# Side-chain preferences of a minibinder for an Acinetobacter baumannii tail fiber assembly protein

This site on the tail fiber assembly protein of Acinetobacter baumannii mixes exposed nonpolar side chains with acidic and basic ones, spread over a helix, strands and loops. A binder must cover the nonpolar surface without stranding the neighboring charges away from water or a partner. All structures and effects described here are computed, and none is measured.

Target sequence: MPKFVKKPVEVEAVQFKGSTSDMVDIQRWINTGIYTESEIKSRDIRSFELATLHGLQTVNAGDWVVKANQDDFYPVAASVFELNFREIPDSWLERVELEQAELQIKTDALNKTLNVTHKPEYISDQQWVLMSRQKFHQNQYNNILKERIQIEKSI

Starting binder sequence: GIDIKKLTKKELVKISKEVFKGIKVSKANQKAYNKLKKKVEDPDSSKDELENTLIQLLFIKKRYPA

This is the structural model for those sequences.
Amino acid sequence: MPKFVKKPVEVEAVQFKGSTSDMVDIQRWINTGIYTESEIKSRDIRSFELATLHGLQTVNAGDWVVKANQDDFYPVAASVFELNFREIPDSWLERVELEQAELQIKTDALNKTLNVTHKPEYISDQQWVLMSRQKFHQNQYNNILKERIQIEKSI
Amino acid sequence: GIDIKKLTKKELVKISKEVFKGIKVSKANQKAYNKLKKKVEDPDSSKDELENTLIQLLFIKKRYPA
């Protein structure tokens, strides 16, 4: 079977906290594109029915409501949401920190691969040389990201 | 508009039944509609439960009008 990876898509999402006021705020957000928490005196509820493109779906307390667009929204259990979604950093510095952390993981893996006594036979000598050149450039890039972060954190 | 919190239980039930008439019921949605209908028709439902049900029905009607 051929393997696929899903294209990354930014979505908005809000967790249902299990109250009537929160249900109303989520429903307003879905229908108007504006999420606001209100000062509605509220009671605890376990769930509500959400009208989606795929019919009525139950939103349980703790679930996330994910909105891909004005007409495409659906509930996701908290455990599934935590596994498949991450928050996009709000600030440019947080984005640089994320980029540096991801590059560090890749660079450590490449360093480990190259740190062997004998080149694996399945990798050509030409590829091996290019991997060593890649290591140099990735280290330089990573160092620059660290310097950018350090400047902002030392102010 | 209607202030749902000022409605009596009888008014909440009456309005909810009228809102149900304006909702397009599909086979896929029948279980969820029956759950909400059961809450409207249950004499033991609290005023808060009836309010929450009416709110849900109003949003459902907006998306699935008859």

The 66-residue minibinder initially meets the target mainly through its second and third helices. Mutations always refer to the binder. Each variant is built on and compared with the baseline, the best design up to that point.

## Helices 2 and 3

R63F replaces a helix 3 arginine that forms a salt bridge with target D71, hydrogen bonds to N31 and the backbones of I30 and Q70, and packs against A51 and F73. The mutation produces a predicted loss in binding. No reliable bound arrangement emerges, possibly because phenylalanine can make none of those polar interactions.

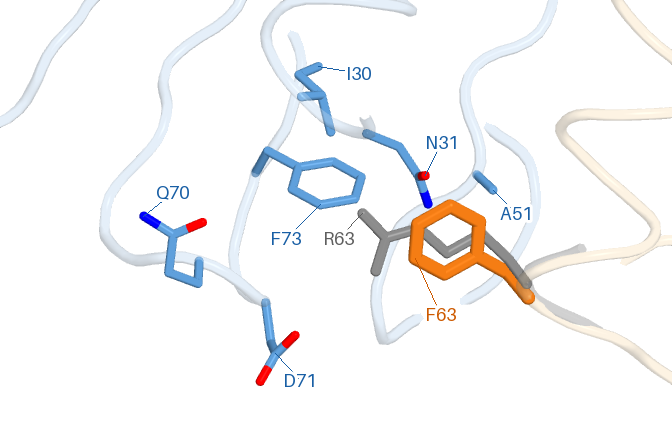
R63F near target I30, N31, A51, Q70, D71 and F73, with the old side chain gray, the new one orange and target residues blue. Here and below, any dashes link polar atoms that lie close in one sampled model; some don't hold up in repeat predictions, and the text doesn't count them.

L36F enlarges a helix 2 residue lying against target E49. Under this mutation the interface is predicted to become stronger, and the variant becomes the baseline. F36 still rests on E49, although the salt bridge from binder K35 to that glutamate disappears. The ring may cover the glutamate's methylene groups better than leucine does.

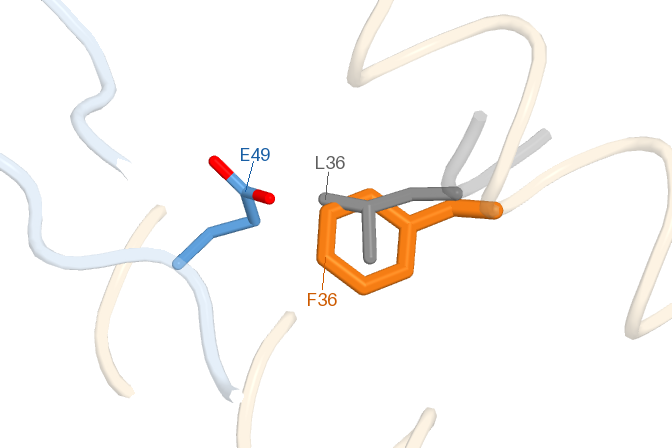
L36F beside target E49.

R63F is next combined with F36, removing the same polar network around target N31 and D71. The computed result is much poorer binding. Placement is again uncertain, suggesting that the ring on helix 2 cannot compensate for the missing arginine.

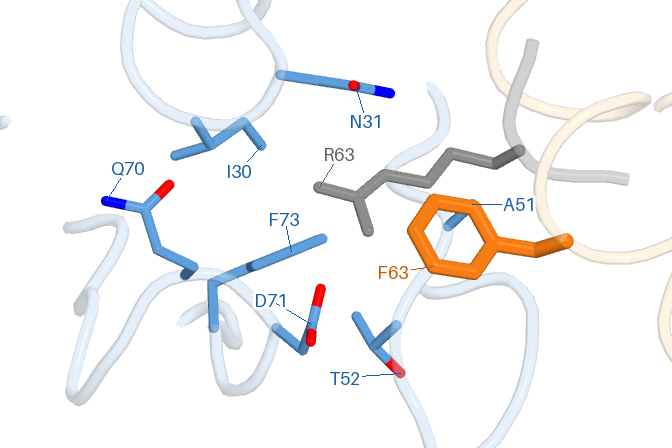
R63F among target I30, N31, A51, T52, Q70, D71 and F73.

F20Y+D48E+K62M alters a helix 1 residue with no stable target contact, the aspartate paired with target R43, and a lysine lying on target I34. In the model, the binder appears worse at binding. With no dependable complex to inspect, the loss cannot be assigned to any one mutation.

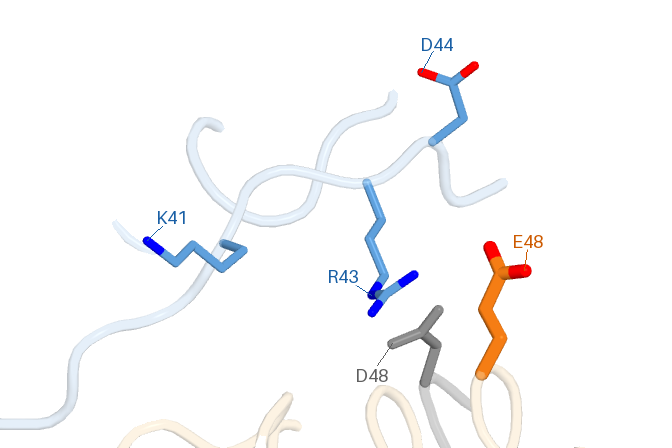
D48E with target K41, R43 and D44.

I55L moves the branch point of a helix 3 side chain that contacts target M23, V24 and I40. Introduced into the baseline, it produces a large predicted loss. The binder has no well-defined position on the target, and the contacts do not explain so large a response to so conservative a change.

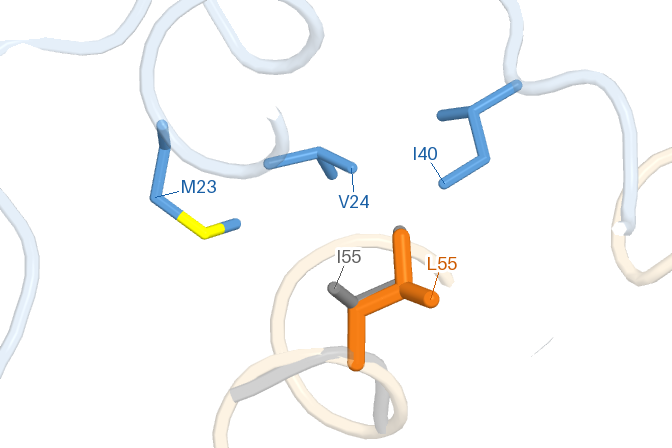
I55L, laid onto the earlier design's pose, with target M23, V24 and I40.

## The N-terminal loop and the helical face

K5E reverses a charge in the binder's N-terminal loop, where the lysine only grazes target E39. The interface is expected to become much stronger, and the mutation joins L36F in the baseline. E5 lies against target K41, while binder R63 loses its salt bridge to D71 and its hydrogen bonds to the I30 and Q70 backbones. An acid plausibly suits the surroundings of K41 better than another lysine, although no salt bridge is seen between them.

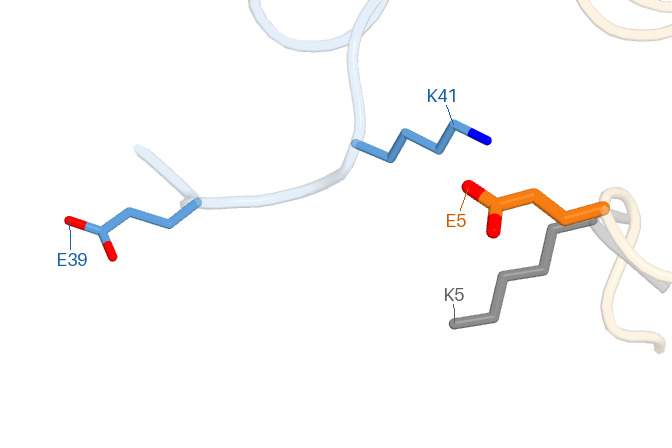
K5E near target E39 and K41.

K35E+N52I+F59L changes two marginal contacts, K35 with target E49 and N52 with target T20, M23 and I45, along with a ring resting on target M23, V24 and Q27. The prediction is for much poorer binding. No trustworthy arrangement results. Repulsion from E49 and reduced coverage of the target helix are both possible causes, but neither is tested alone.

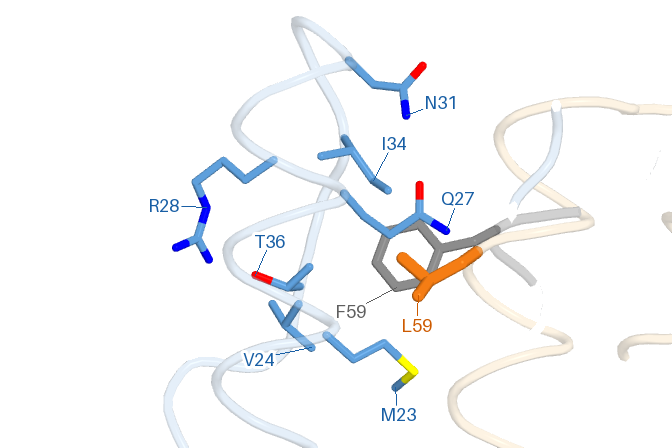
F59L near target M23, V24, Q27, R28, N31, I34 and T36.

R63F now replaces an arginine whose only steady contact is with target A51. The modelled binder appears far worse at binding and again lacks a convincing placement. Because the polar network is already absent from this baseline, its removal cannot be the whole explanation. A flexible, charged side chain may simply suit this partly polar spot better than a rigid ring.

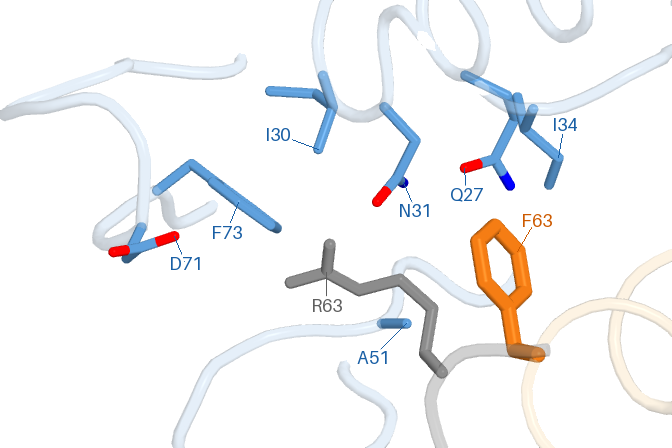
R63F among target Q27, I30, N31, I34, A51, D71 and F73.

F36K+D48Q+I55F replaces the ring on target E49, the salt-bridge partner of target R43, and the isoleucine on target M23. The combination produces a large predicted loss in binding. K36 forms a salt bridge with E49, Q48 touches R43 without one, and F55 spreads over M23, V24, Q27 and I40. Binder A32 also loses contact with E49. The added contacts seemingly fail to offset what is given up, though the individual effects cannot be separated.

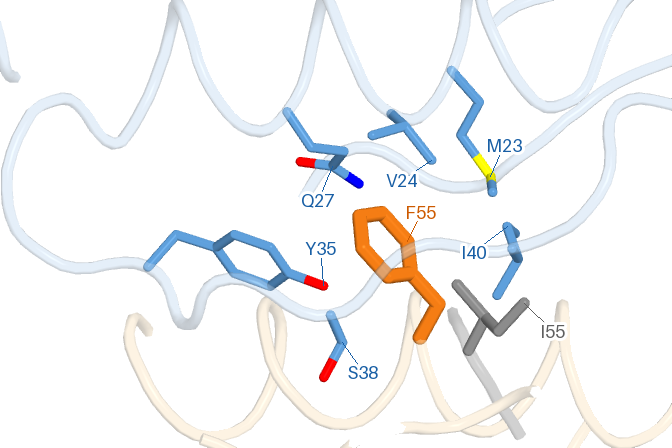
I55F with target M23, V24, Q27, Y35, S38 and I40.

I55L returns in the E5 background, where the isoleucine contacts only target M23. The interface is predicted to be neither stronger nor weaker, so the baseline retains I55. Leucine reaches both M23 and V24. The contrast with the earlier result suggests that its effect depends on how the rest of the binder is seated.

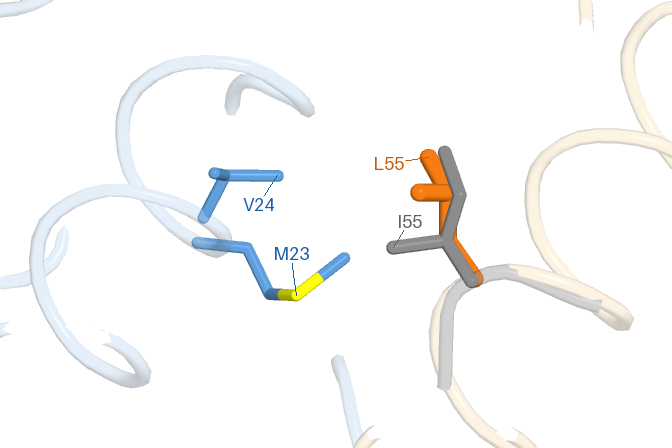
I55L against target M23 and V24.

## The target's basic loop and its helix

D48E lengthens by one methylene the helix 3 acid that packs against target R43 and forms a salt bridge with it. The computed outcome is poorer binding. E48 still touches R43, but the salt bridge is gone. Charge alone appears insufficient, and the shorter aspartate probably places its carboxylate better.

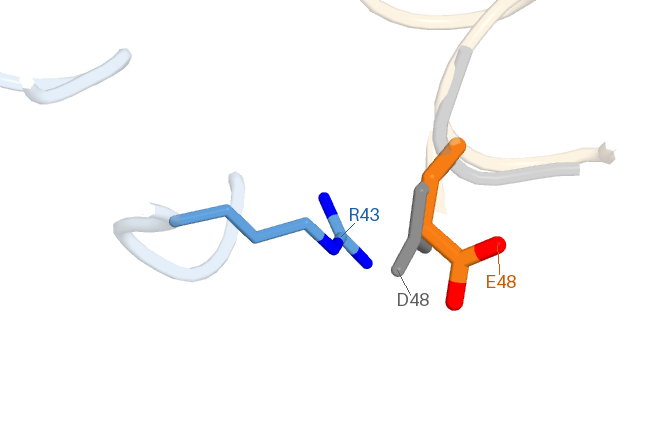
D48E beside target R43.

E5R+D48S+I55F alters the residues facing target K41, R43 and M23, respectively. In the model, the binder appears much worse at binding. Its position cannot be established. Removing two acids and adding an arginine beside a basic loop is a plausible cause, but the bulkier F55 may also contribute.

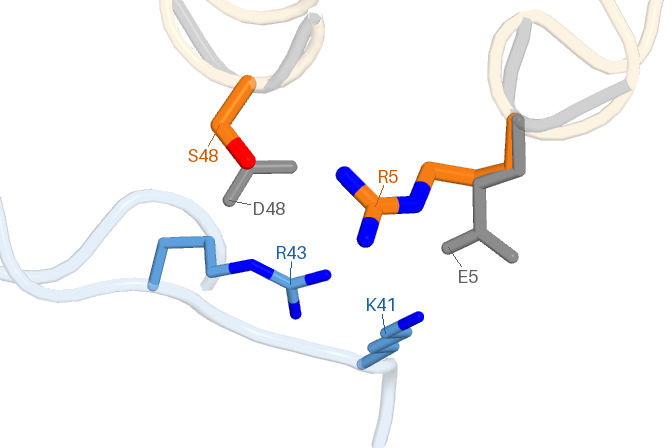
E5R and D48S, laid onto the earlier design's pose, with target K41 and R43.

Y33F+F59W+R63Q changes the tyrosine on target L56, the ring on target M23, V24 and Q27, and the arginine on target A51. Together they produce a large predicted loss, with no reliable complex. Tryptophan may crowd the target helix, or glutamine may substitute poorly for arginine, but this variant cannot distinguish the two.

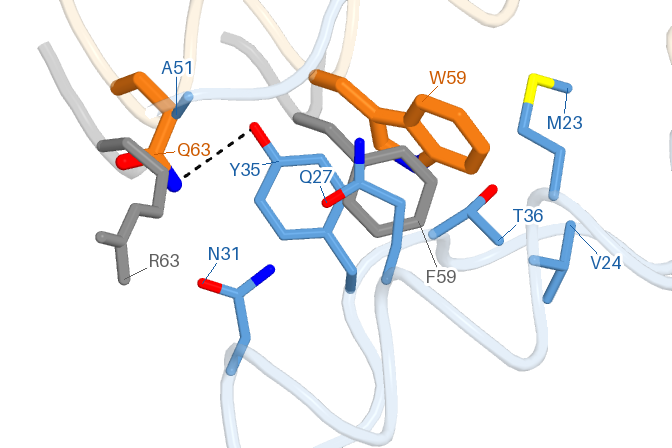
F59W and R63Q near target M23, V24, Q27, N31, Y35, T36 and A51.

K62S shortens a lysine near the end of helix 3 that lies against target N31. The interface is expected to become much weaker. The binder no longer settles into a credible position. Serine lacks both the reach and the charge of lysine, although one lost contact hardly explains the size of the effect.

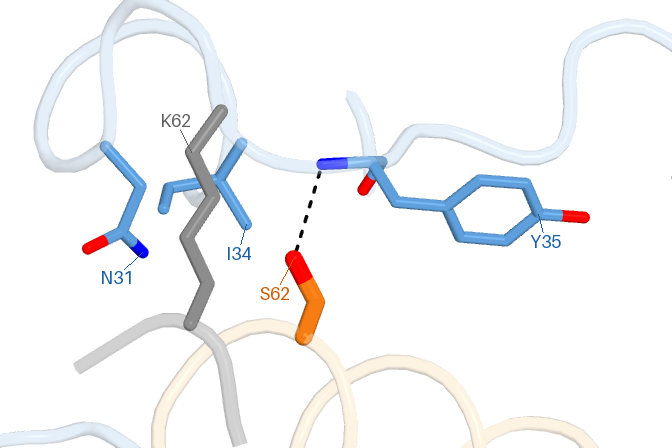
K62S with target N31, I34 and Y35.

## The target's strands and adjoining surfaces

N29W replaces a helix 2 asparagine that contacts target G55 and L56 and hydrogen bonds to the L56 backbone. The prediction is for markedly poorer binding. W29 still touches L56, but the hydrogen bond and the G55 contact vanish, and binder Y33 leaves L56. Binder K35 regains its salt bridge with target E49. This exposed backbone probably needs a small polar partner more than added bulk.

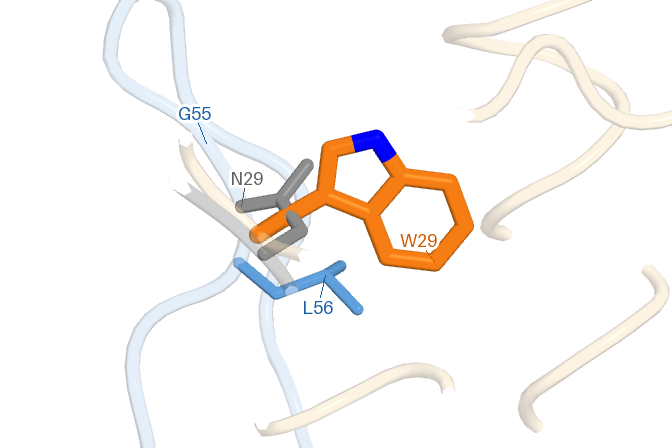
N29W beside target G55 and L56.

F36Y adds a hydroxyl to the ring on target E49. The modelled binder appears far worse at binding. Y36 hydrogen bonds to E49 and the binder shifts, gaining a K35 salt bridge to E49 and a backbone hydrogen bond from its A28 to target L56. Meanwhile, N29 loses its G55 contact and its hydrogen bond to L56, and Y33 loses L56. Satisfying the hydroxyl seems to pull helix 2 out of a better arrangement.

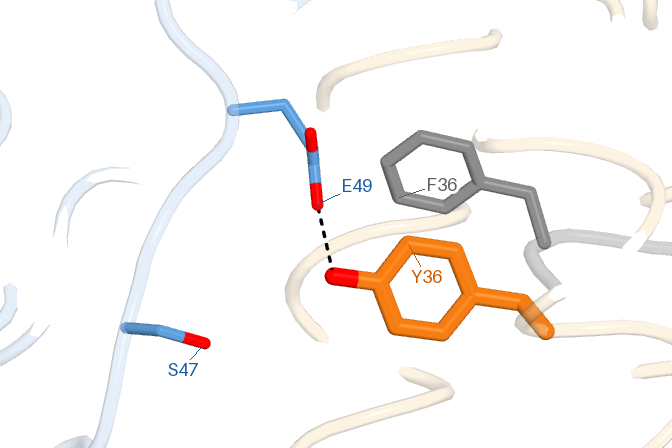
F36Y near target S47 and E49.

Y33F+N52L+I55L changes the tyrosine on target L56, an asparagine in marginal contact with target T20, M23 and I45, and the isoleucine on M23. The combination produces a predicted gain in binding, and all three mutations enter the baseline. F33 stays on L56, L52 packs against M23 and I45, and L55 contacts M23, S38 and I40. Binder I2 gains a backbone hydrogen bond to target S38 and binder I4 settles against S38 and I40, while A32 leaves target E49. Fuller nonpolar coverage around M23 is a likely reason, but no single mutation can be credited.

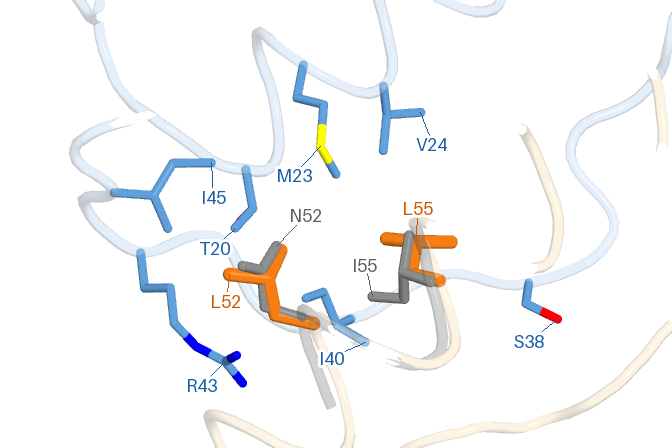
N52L and I55L among target T20, M23, V24, S38, I40, R43 and I45.

S26P+D48E+R63F alters a loop serine with no stable target contact, the aspartate paired with target R43, and the arginine now resting on target N31, A51 and F73. The interface is predicted to become weaker. P26 makes no steady contact either, and E48 keeps a backbone hydrogen bond to R43 but loses the salt bridge. F63 contacts target A51, T52, L53 and F73, and binder K62 gains target Y35. The loss agrees with the separate results for D48E and R63F, although their shares here are unresolved.

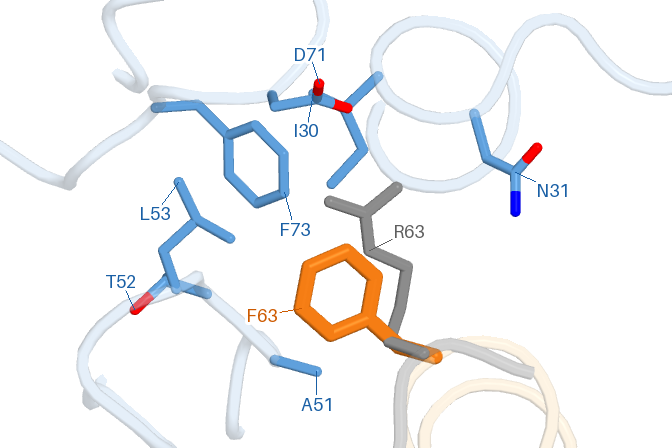
R63F with target I30, N31, A51, T52, L53, D71 and F73.

## The assembled interface

The best design carries K5E+Y33F+L36F+N52L+I55L. Its interface is modelled with confidence, and it is predicted to bind far better than the starting design.

Final binder sequence: GIDIEKLTKKELVKISKEVFKGIKVSKANQKAFNKFKKKVEDPDSSKDELELTLLQLLFIKKRYPA

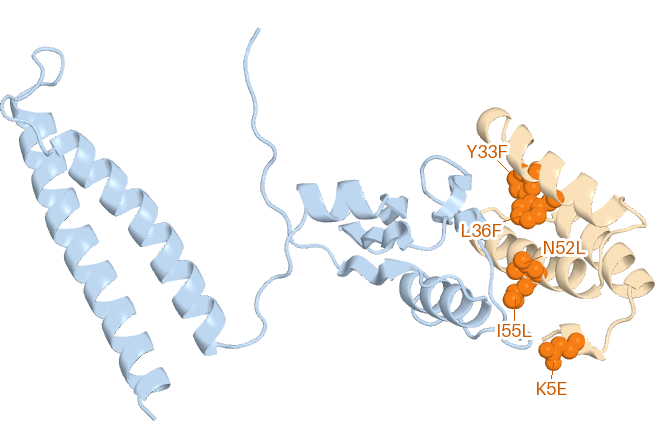
The final complex, with the target pale blue, the binder pale orange and side chains that differ from the start shown as orange spheres.

The predictions favor acidic binder residues along the target's basic loop: glutamate at 5 beside K41, and aspartate at 48 paired with R43, which binder E51 also engages. They favor nonpolar coverage of target M23, I40 and I45 by binder I4, L52 and L55, with F59 on target V24 and Q27, although the leucines are supported only as part of a combination.

On the target's strands, the preferred binder has a small hydrogen-bonding residue, N29, at the L56 backbone, F33 on L56, and phenylalanine at 36 over E49. Binder Q56 and Y64 also hydrogen bond to target backbone, but neither is varied. Long basic side chains remain preferred at 62 and 63, near target I34, N31 and A51.

The predictions argue against tryptophan at 29, tyrosine at 36, glutamate at 48, serine at 62 and phenylalanine at 63. A new hydrogen bond or salt bridge is best avoided when it comes at the expense of the contacts that seat the binder.